Designing a minibinder against a DUF503 protein

A surface made of helix and strand asks a binder to do several kinds of chemistry at once. On this DUF503 domain-containing protein from Fusobacteriaceae, acidic side chains lie among hydrophobic ones and beside backbone groups able to form hydrogen bonds. A binder has to cover the nonpolar patches while supplying partners for any polar groups that it takes away from water.

The target, possibly one domain of a larger protein, had this sequence: MYVAAVKIKIRFVISFSLKDKRMRLRSIKDKFTSKFKTQLTEVELQDNKNFTVLGFSFVTGSYSLAQSIEGKMVAYIEDNCEDEIVDIDSYIEKF

The starting design was a helical minibinder of 89 residues: SKEKVIKIYQRRAKIQLLRQIEEEKGPEVRKKAKEIMNKNASLFYNAAKEIILEFFKNNPPSYEASQILIKILVEKNRELLEKRAPELQ

Structure prediction before any mutation:
């Protein structure tokens, strides 16, 4: 079994209130969960108006499938979020 | 497909290079670097394709191999960027 864990750091194109940030993040989180049936969670920088760190994880039977699924999930976030992905940290390991 | 795999690796390498540039030279230099890479996307893609296909002839896919490959691609992307935009040095 392979475990994938991914963190994605995003810089917002404009500075929001934390209320507006939460509303913007709710939209991408809901779209992501609907598409992949995997929860997308803000894991860091919850009180930062200019950045967020979103995380997700999943399991699969092969490394190649884990890499392909992760690639699709990252691409989906990039395509469905106006803001810039400024860093990706990922880990795929056999469990 | 080969094209999807190449795009996955090149996306990772591009983001990692731009993160390094922002840390070294600030967000405005990062923005200019990103614009140049986007304007020359086929140059960066074709260089990445060449490296990735050659790399996997001798290296089975694994997390460790992928980390090595990403480092190689970051170095190549930096080289190409420096040639296209020496003013960013």
């Amino acid at each position: 079994m392979y475990v994938a864990a991914v963190k994605i750091k995003i810089r917002f194109v404009i500075s929001f209130s934390l209320k507006d940030k939460r509303m913007r993040l709710r939209s991408i989180k809901d779209k992501f969960t609907s598409k992949f049936k995997t929860q997308l969670t803000e894991v860091e920088l919850q009180d930062n108006k200019n950045f967020t760190v979103l995380g997700f994880s999943f399991v699969t039977g092969s490394y190649s499938l884990a890499q392909s699924i992760e690639g699709k999930m990252v691409a989906y976030i990039e395509d469905n979020c106006e803001d810039e992905i400024v860093d990706i940290d990922s880990y795929i390991e056999k469990f | 497909s080969k094209e999807k795999v190449i795009k996955i690796y090149q996306r990772r390498a591009k983001i990692q290079l731009l993160r390094q540039i922002e840390e070294e030279k600030g967000p405005e230099v990062r923005k200019k670097a990103k614009e140049i890479m986007n304007k020359n996307a086929s140059l960066f893609y074709n260089a990445a394709k060449e490296i990735i296909l050659e790399f996997f002839k001798n290296n089975p896919p694994s997390y460790e191999a992928s980390q090595i490959l990403i480092k190689i691609l970051v170095e190549k992307n930096r080289e190409l960027l420096e040639k296209r935009a020496p003013e960013l040095q």

All structures and binding effects described here were computed, and none has been checked by experiment.

In the starting model, the binder's first helix reached both the target helix bearing Q67, E70 and G71 and the strand residues from I85 to S90. Its second helix approached target E84 and V86, while its third helix and the preceding loop met the region around target Y63. Both chains began with an R11 and a Y63, so these need particular care. Each design made one binder substitution in the template, meaning the best design up to that point.

Design 1. I8->R was predicted to bind more weakly than the starting design. In the first helix, binder I8 had packed against target G71, where the absence of a side chain leaves the helix surface open to a nonpolar neighbor. The arginine variant could not be docked reliably, so its contacts were unknown. A flexible, charged side chain may have been a poor cover for that surface. The starting design remained the template.

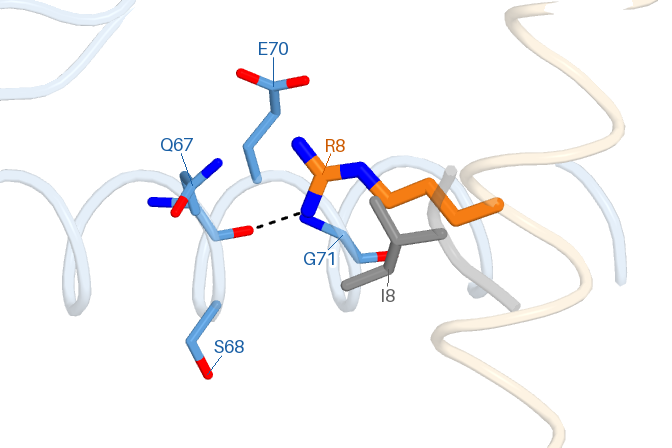
The I8->R substitution beside target Q67, S68, E70 and G71, with the old side chain in gray, the new one in orange and target residues in blue. Dashes in these pictures mark polar contacts in a single prediction; the discussion ignores those that don't recur across predictions.

Design 2. R12->S was predicted to impair binding. One turn further along the helix, binder R12 had formed a salt bridge with target E70, packed on I88 and hydrogen-bonded to S90, linking the target's helix and strand. The serine variant had no dependable placement. Serine can form hydrogen bonds, but it was probably too short to reach these partners together, and arginine stayed.

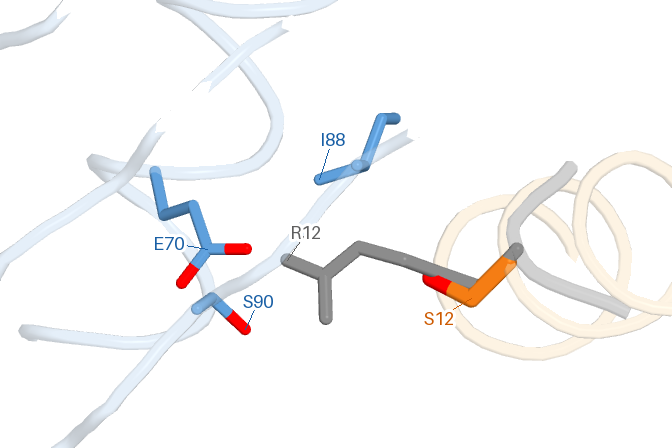
The R12->S substitution with target E70, I88 and S90.

Design 3. With I8->W, predicted affinity rose sharply. Where isoleucine had rested on target G71, tryptophan packed against Q67, E70 and I92 and hydrogen-bonded to E70. An indole offers a broad nonpolar face together with an NH donor, a combination that plausibly suited a patch containing both hydrocarbon and a carboxylate. The surroundings also adjusted. Binder V5 gained packing on target S64, and binder R11 moved its packing from target A75 to V74. Binder Y63 lost contact with target I92, and binder S66 lost its hydrogen bond to target Q67. This design became the template.

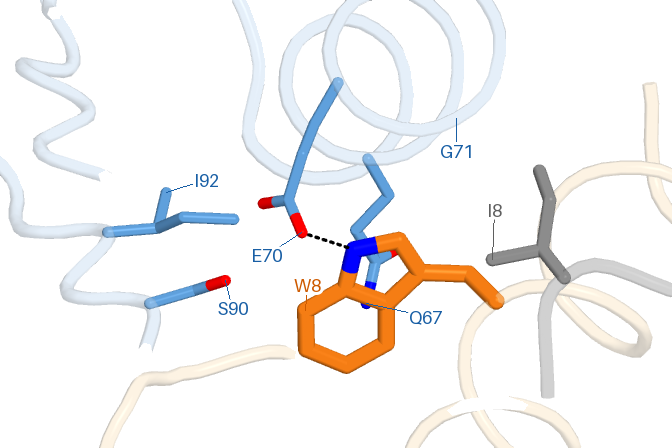
The I8->W substitution among target Q67, E70, G71, S90 and I92.

Design 4. W8->F was predicted to be strongly deleterious. Phenylalanine kept an aromatic ring but was smaller and had no donor to replace the tryptophan's hydrogen bond to target E70. Its arrangement on the target was too uncertain to interpret. Aromatic character alone therefore seemed insufficient, although the comparison could not separate the indole's size from its hydrogen bonding. W8 was retained.

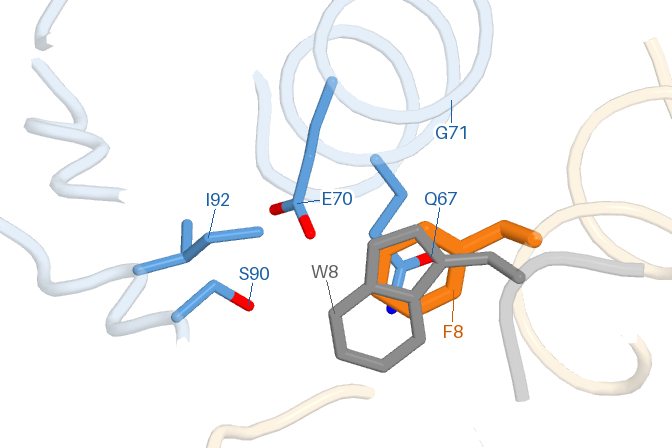
The W8->F substitution among target Q67, E70, G71, S90 and I92.

Design 5. E22->L was predicted to destabilize the complex severely. Binder E22, late in the first helix, had formed a salt bridge with target R11. Leucine could not pair with that charge, and no trustworthy complex emerged. Because binder R30 also lay near target R11 in the starting model, the glutamate may have helped offset repulsion between the arginines. The template was unchanged.

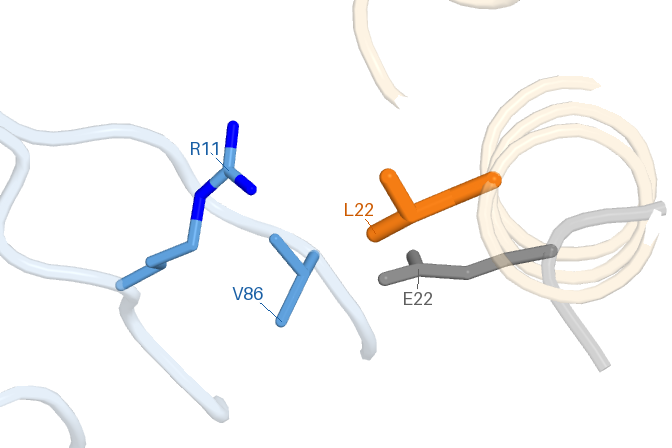
The E22->L substitution near target R11 and V86.

Design 6. Predicted affinity fell steeply with R19->Y. Binder R19, also in the first helix, had made a salt bridge with target D87, whereas tyrosine only grazed the neighboring V86. A charge pair had been exchanged for very little packing, which likely accounted for the loss. Arginine was kept.

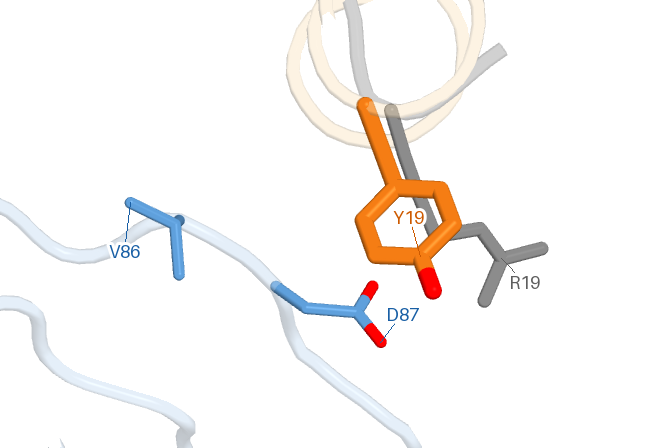
The R19->Y substitution beside target V86 and D87.

Design 7. Y9->R was predicted to bind much more weakly. Binder Y9 had both packed on target Q67 and hydrogen-bonded to it, and arginine preserved only the hydrogen bond. The adjacent binder W8 also rearranged, gaining packing on target G71, V74 and I88 but losing its packing on Q67 and its hydrogen bond to E70. Binder V5 lost contact with target S64. The tyrosine ring may thus have helped seat this whole end of the helix, and it remained in the template.

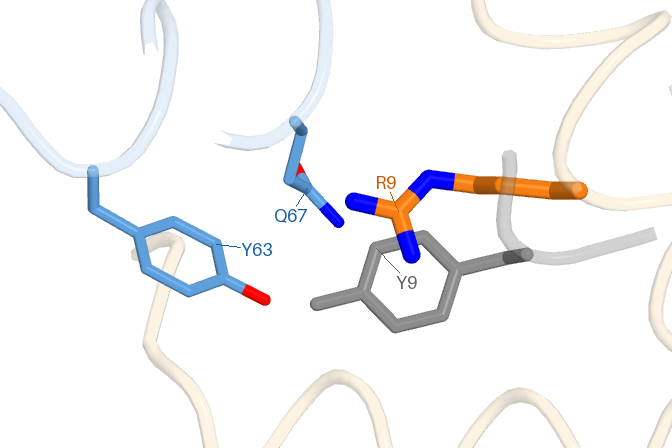
The Y9->R substitution near target Y63 and Q67.

Design 8. Y9->I was predicted to impair binding greatly. Isoleucine offered nonpolar bulk, but neither a flat ring nor a hydroxyl for target Q67, and the model did not settle on a credible binding position. Together with the arginine result, this suggested that position 9 benefited from packing and hydrogen bonding in the same side chain. Tyrosine was again retained.

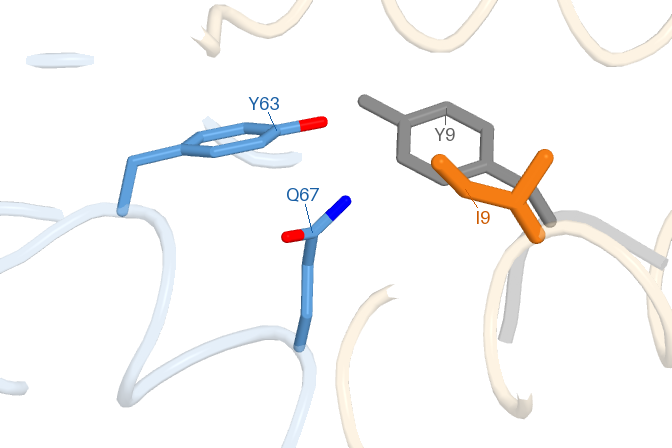
The Y9->I substitution near target Y63 and Q67.

Design 9. For S66->L, predicted affinity dropped markedly. Binder S66, in the third helix, had hydrogen-bonded to target Y63. Leucine removed the hydroxyl and added bulk, and the resulting placement was unreliable. Either the missing hydrogen bond or crowding could have been responsible. The substitution was discarded.

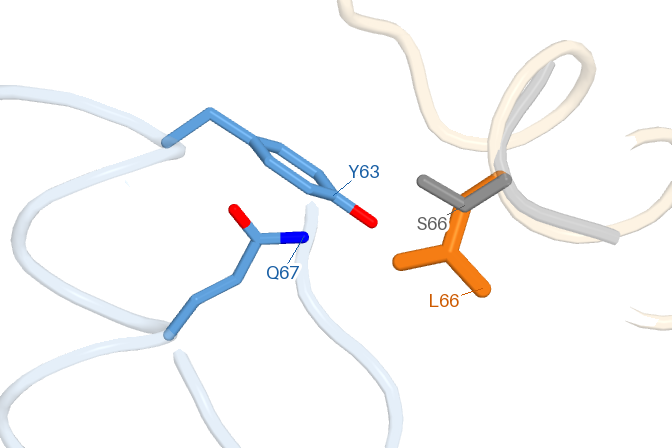
The S66->L variant laid onto the earlier design's pose, with target Y63 and Q67.

Design 10. S66->E was predicted to destabilize the complex substantially. In place of the serine's hydrogen bond to target Y63, glutamate packed on target F16 and formed a salt bridge with R24, but it did so with the binder in a different pose. These contacts were therefore not additions to the existing interface. Since both larger replacements fared badly, the original arrangement may have needed a small polar residue here. S66 stayed.

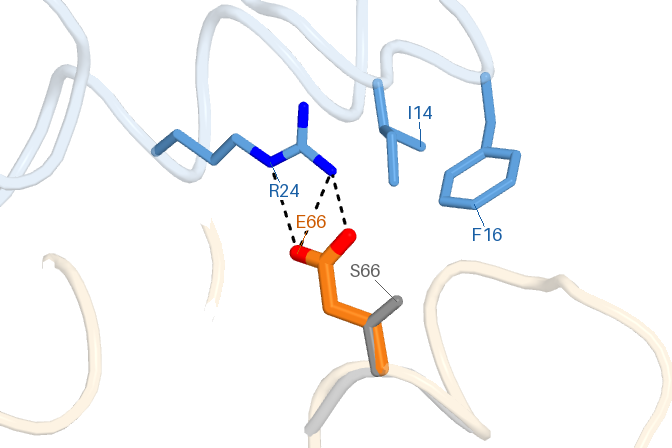
The S66->E substitution with the old binder laid onto the new pose, showing target I14, F16 and R24.

Design 11. Y63->Q was predicted to improve binding. In the template, this tyrosine in the binder's third helix had packed on target Y91. Glutamine kept that packing and added hydrogen bonds to the backbone of target S90 and I92. Its amide can both donate and accept hydrogen bonds, which probably made it a better partner for the strand's available peptide groups. This design became the template, carrying W8 and Q63.

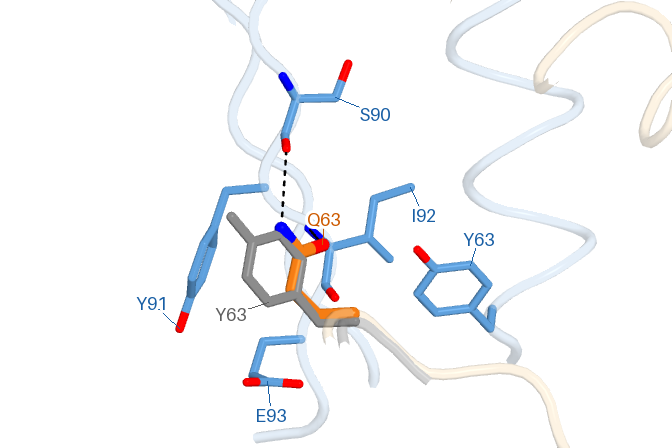
The binder's Y63->Q substitution with target Y63, S90, Y91, I92 and E93.

Design 12. R12->H was predicted to bind far more tightly. Histidine kept the arginine's packing on target I88 and its hydrogen bond to S90, while the salt bridge to E70 became a hydrogen bond. The partners were the same, so the contacts alone did not explain the size of the gain. One possibility was that a compact ring, with more reach than serine and less flexibility than arginine, fitted the space more economically. H12 joined W8 and Q63 in the new template.

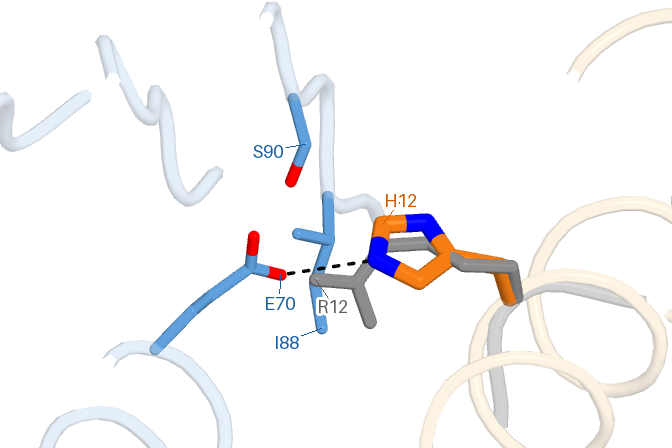
The R12->H substitution with target E70, I88 and S90.

Design 13. S62->W was predicted to be deleterious. Binder S62, in the loop before the third helix, had hydrogen-bonded through its backbone to target Y63, which tryptophan touched only lightly. Binder S66 gained packing on that tyrosine, but binder P61 lost it. Binder Q63 also lost its packing on target Y91, and binder R11 its hydrogen bond to the backbone of target G71. Even a backbone contact can depend on the side chain, and here the bulky ring may have displaced the loop. Serine was retained.

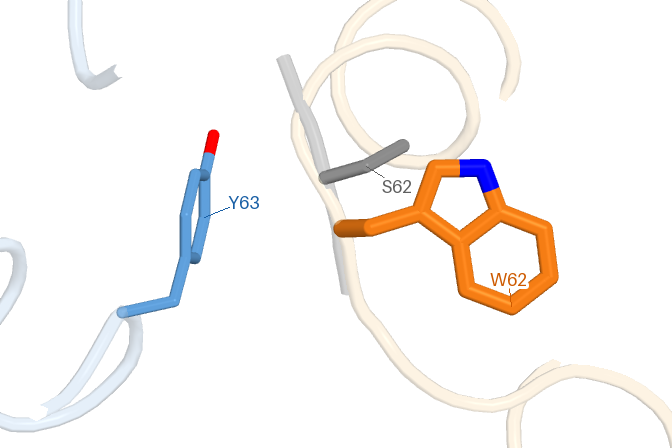
The S62->W substitution beside target Y63.

Design 14. Predicted affinity fell with H12->I. Histidine had hydrogen-bonded to target E70 and S90 and packed on I88, whereas isoleucine merely brushed E70 and S90. Binder I15 also lost its packing on target I85 and V86. Across the variants at position 12, the predictions suggested a need for polar groups that could reach both helix and strand, which neither serine nor isoleucine was well equipped to provide. H12 remained.

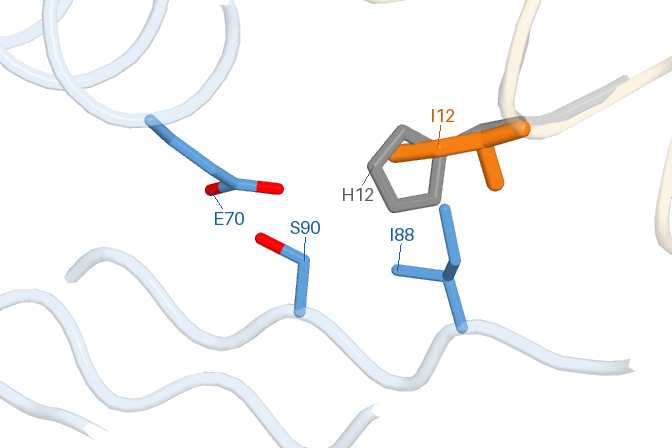
The H12->I substitution with target E70, I88 and S90.

Design 15. I15->R was predicted to bind much more weakly. From the middle of the first helix, binder I15 had packed along target I85, V86, D87 and I88. Arginine kept contact with I85 and I88 and formed a salt bridge with E78, and binder R30 gained one with target E84. However, packing on V86 and D87 disappeared, and binder R11 lost its packing on target V74 and I88. The new charge pairs apparently could not make up for the poorer nonpolar fit, so I15 was kept.

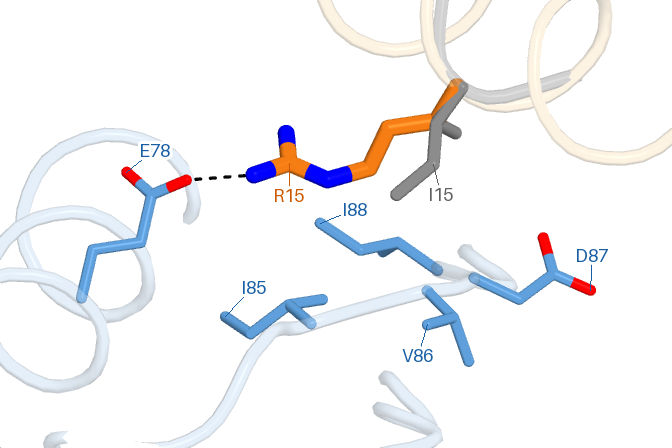
The I15->R substitution with target E78, I85, V86, D87 and I88.

Design 16. R19->W was predicted to impair binding. Tryptophan packed on target V86 but gave up the arginine's packing and salt bridge with D87. Binder R30 gained a salt bridge with target E84 while losing its hydrogen bond to the V86 backbone, and binder Q63 regained a hydrogen bond to the target S90 backbone that the template had lacked. Binder I15 lost packing on target I85 and V86. As with tyrosine, an aromatic ring seemed an inadequate replacement for the charged partner of D87, and the template stood.

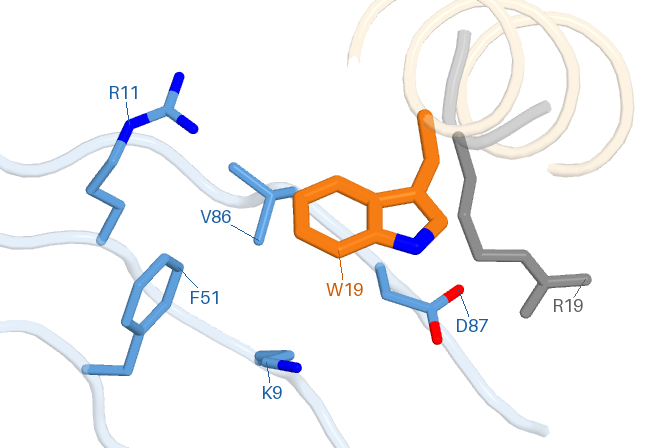
The R19->W substitution with target K9, R11, F51, V86 and D87.

The best design overall was design 12, which combined I8->W, Y63->Q and R12->H. Its interface was modeled with confidence, and it was predicted to bind far more tightly than the starting design.

Its sequence was: SKEKVIKWYQRHAKIQLLRQIEEEKGPEVRKKAKEIMNKNASLFYNAAKEIILEFFKNNPPSQEASQILIKILVEKNRELLEKRAPELQ

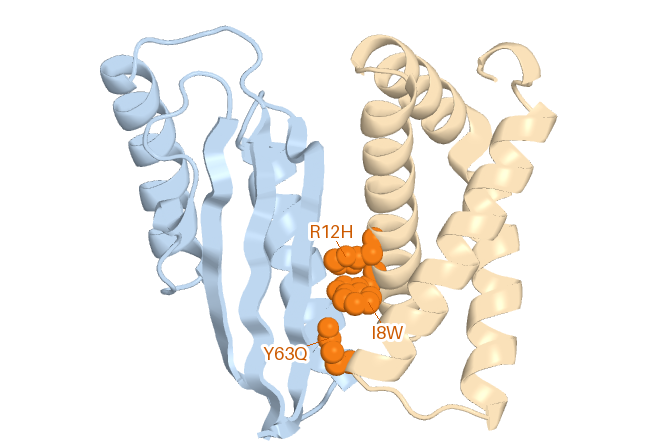
The whole final complex, with the target in pale blue, the binder in pale orange and the side chains that differ from the start as orange spheres.

For this target, the predictions favored a first helix whose central side chains combined packing with hydrogen bonding. Binder position 8 did best with an indole against target Q67, E70 and I92, position 9 with a tyrosine on Q67, and position 12 with a histidine linking E70 and S90 while resting on I88. Further along, the models favored a branched hydrophobic residue at position 15 against the target strand, a positive charge at 19 for target D87, and a negative charge at 22 for target R11. Around the start of the third helix, they favored small serines at 62 and 66 beside target Y63, and a glutamine at 63 able to reach the strand backbone at target I92.

The changes to avoid, according to these predictions, were adding bulk at binder positions 62 and 66, removing the charges at 19 and 22, placing a very short or purely nonpolar side chain at 12, and giving up the indole at 8 or the tyrosine at 9. Despite the target's many acidic groups, introducing arginine at 8, 9 or 15 lowered predicted affinity each time.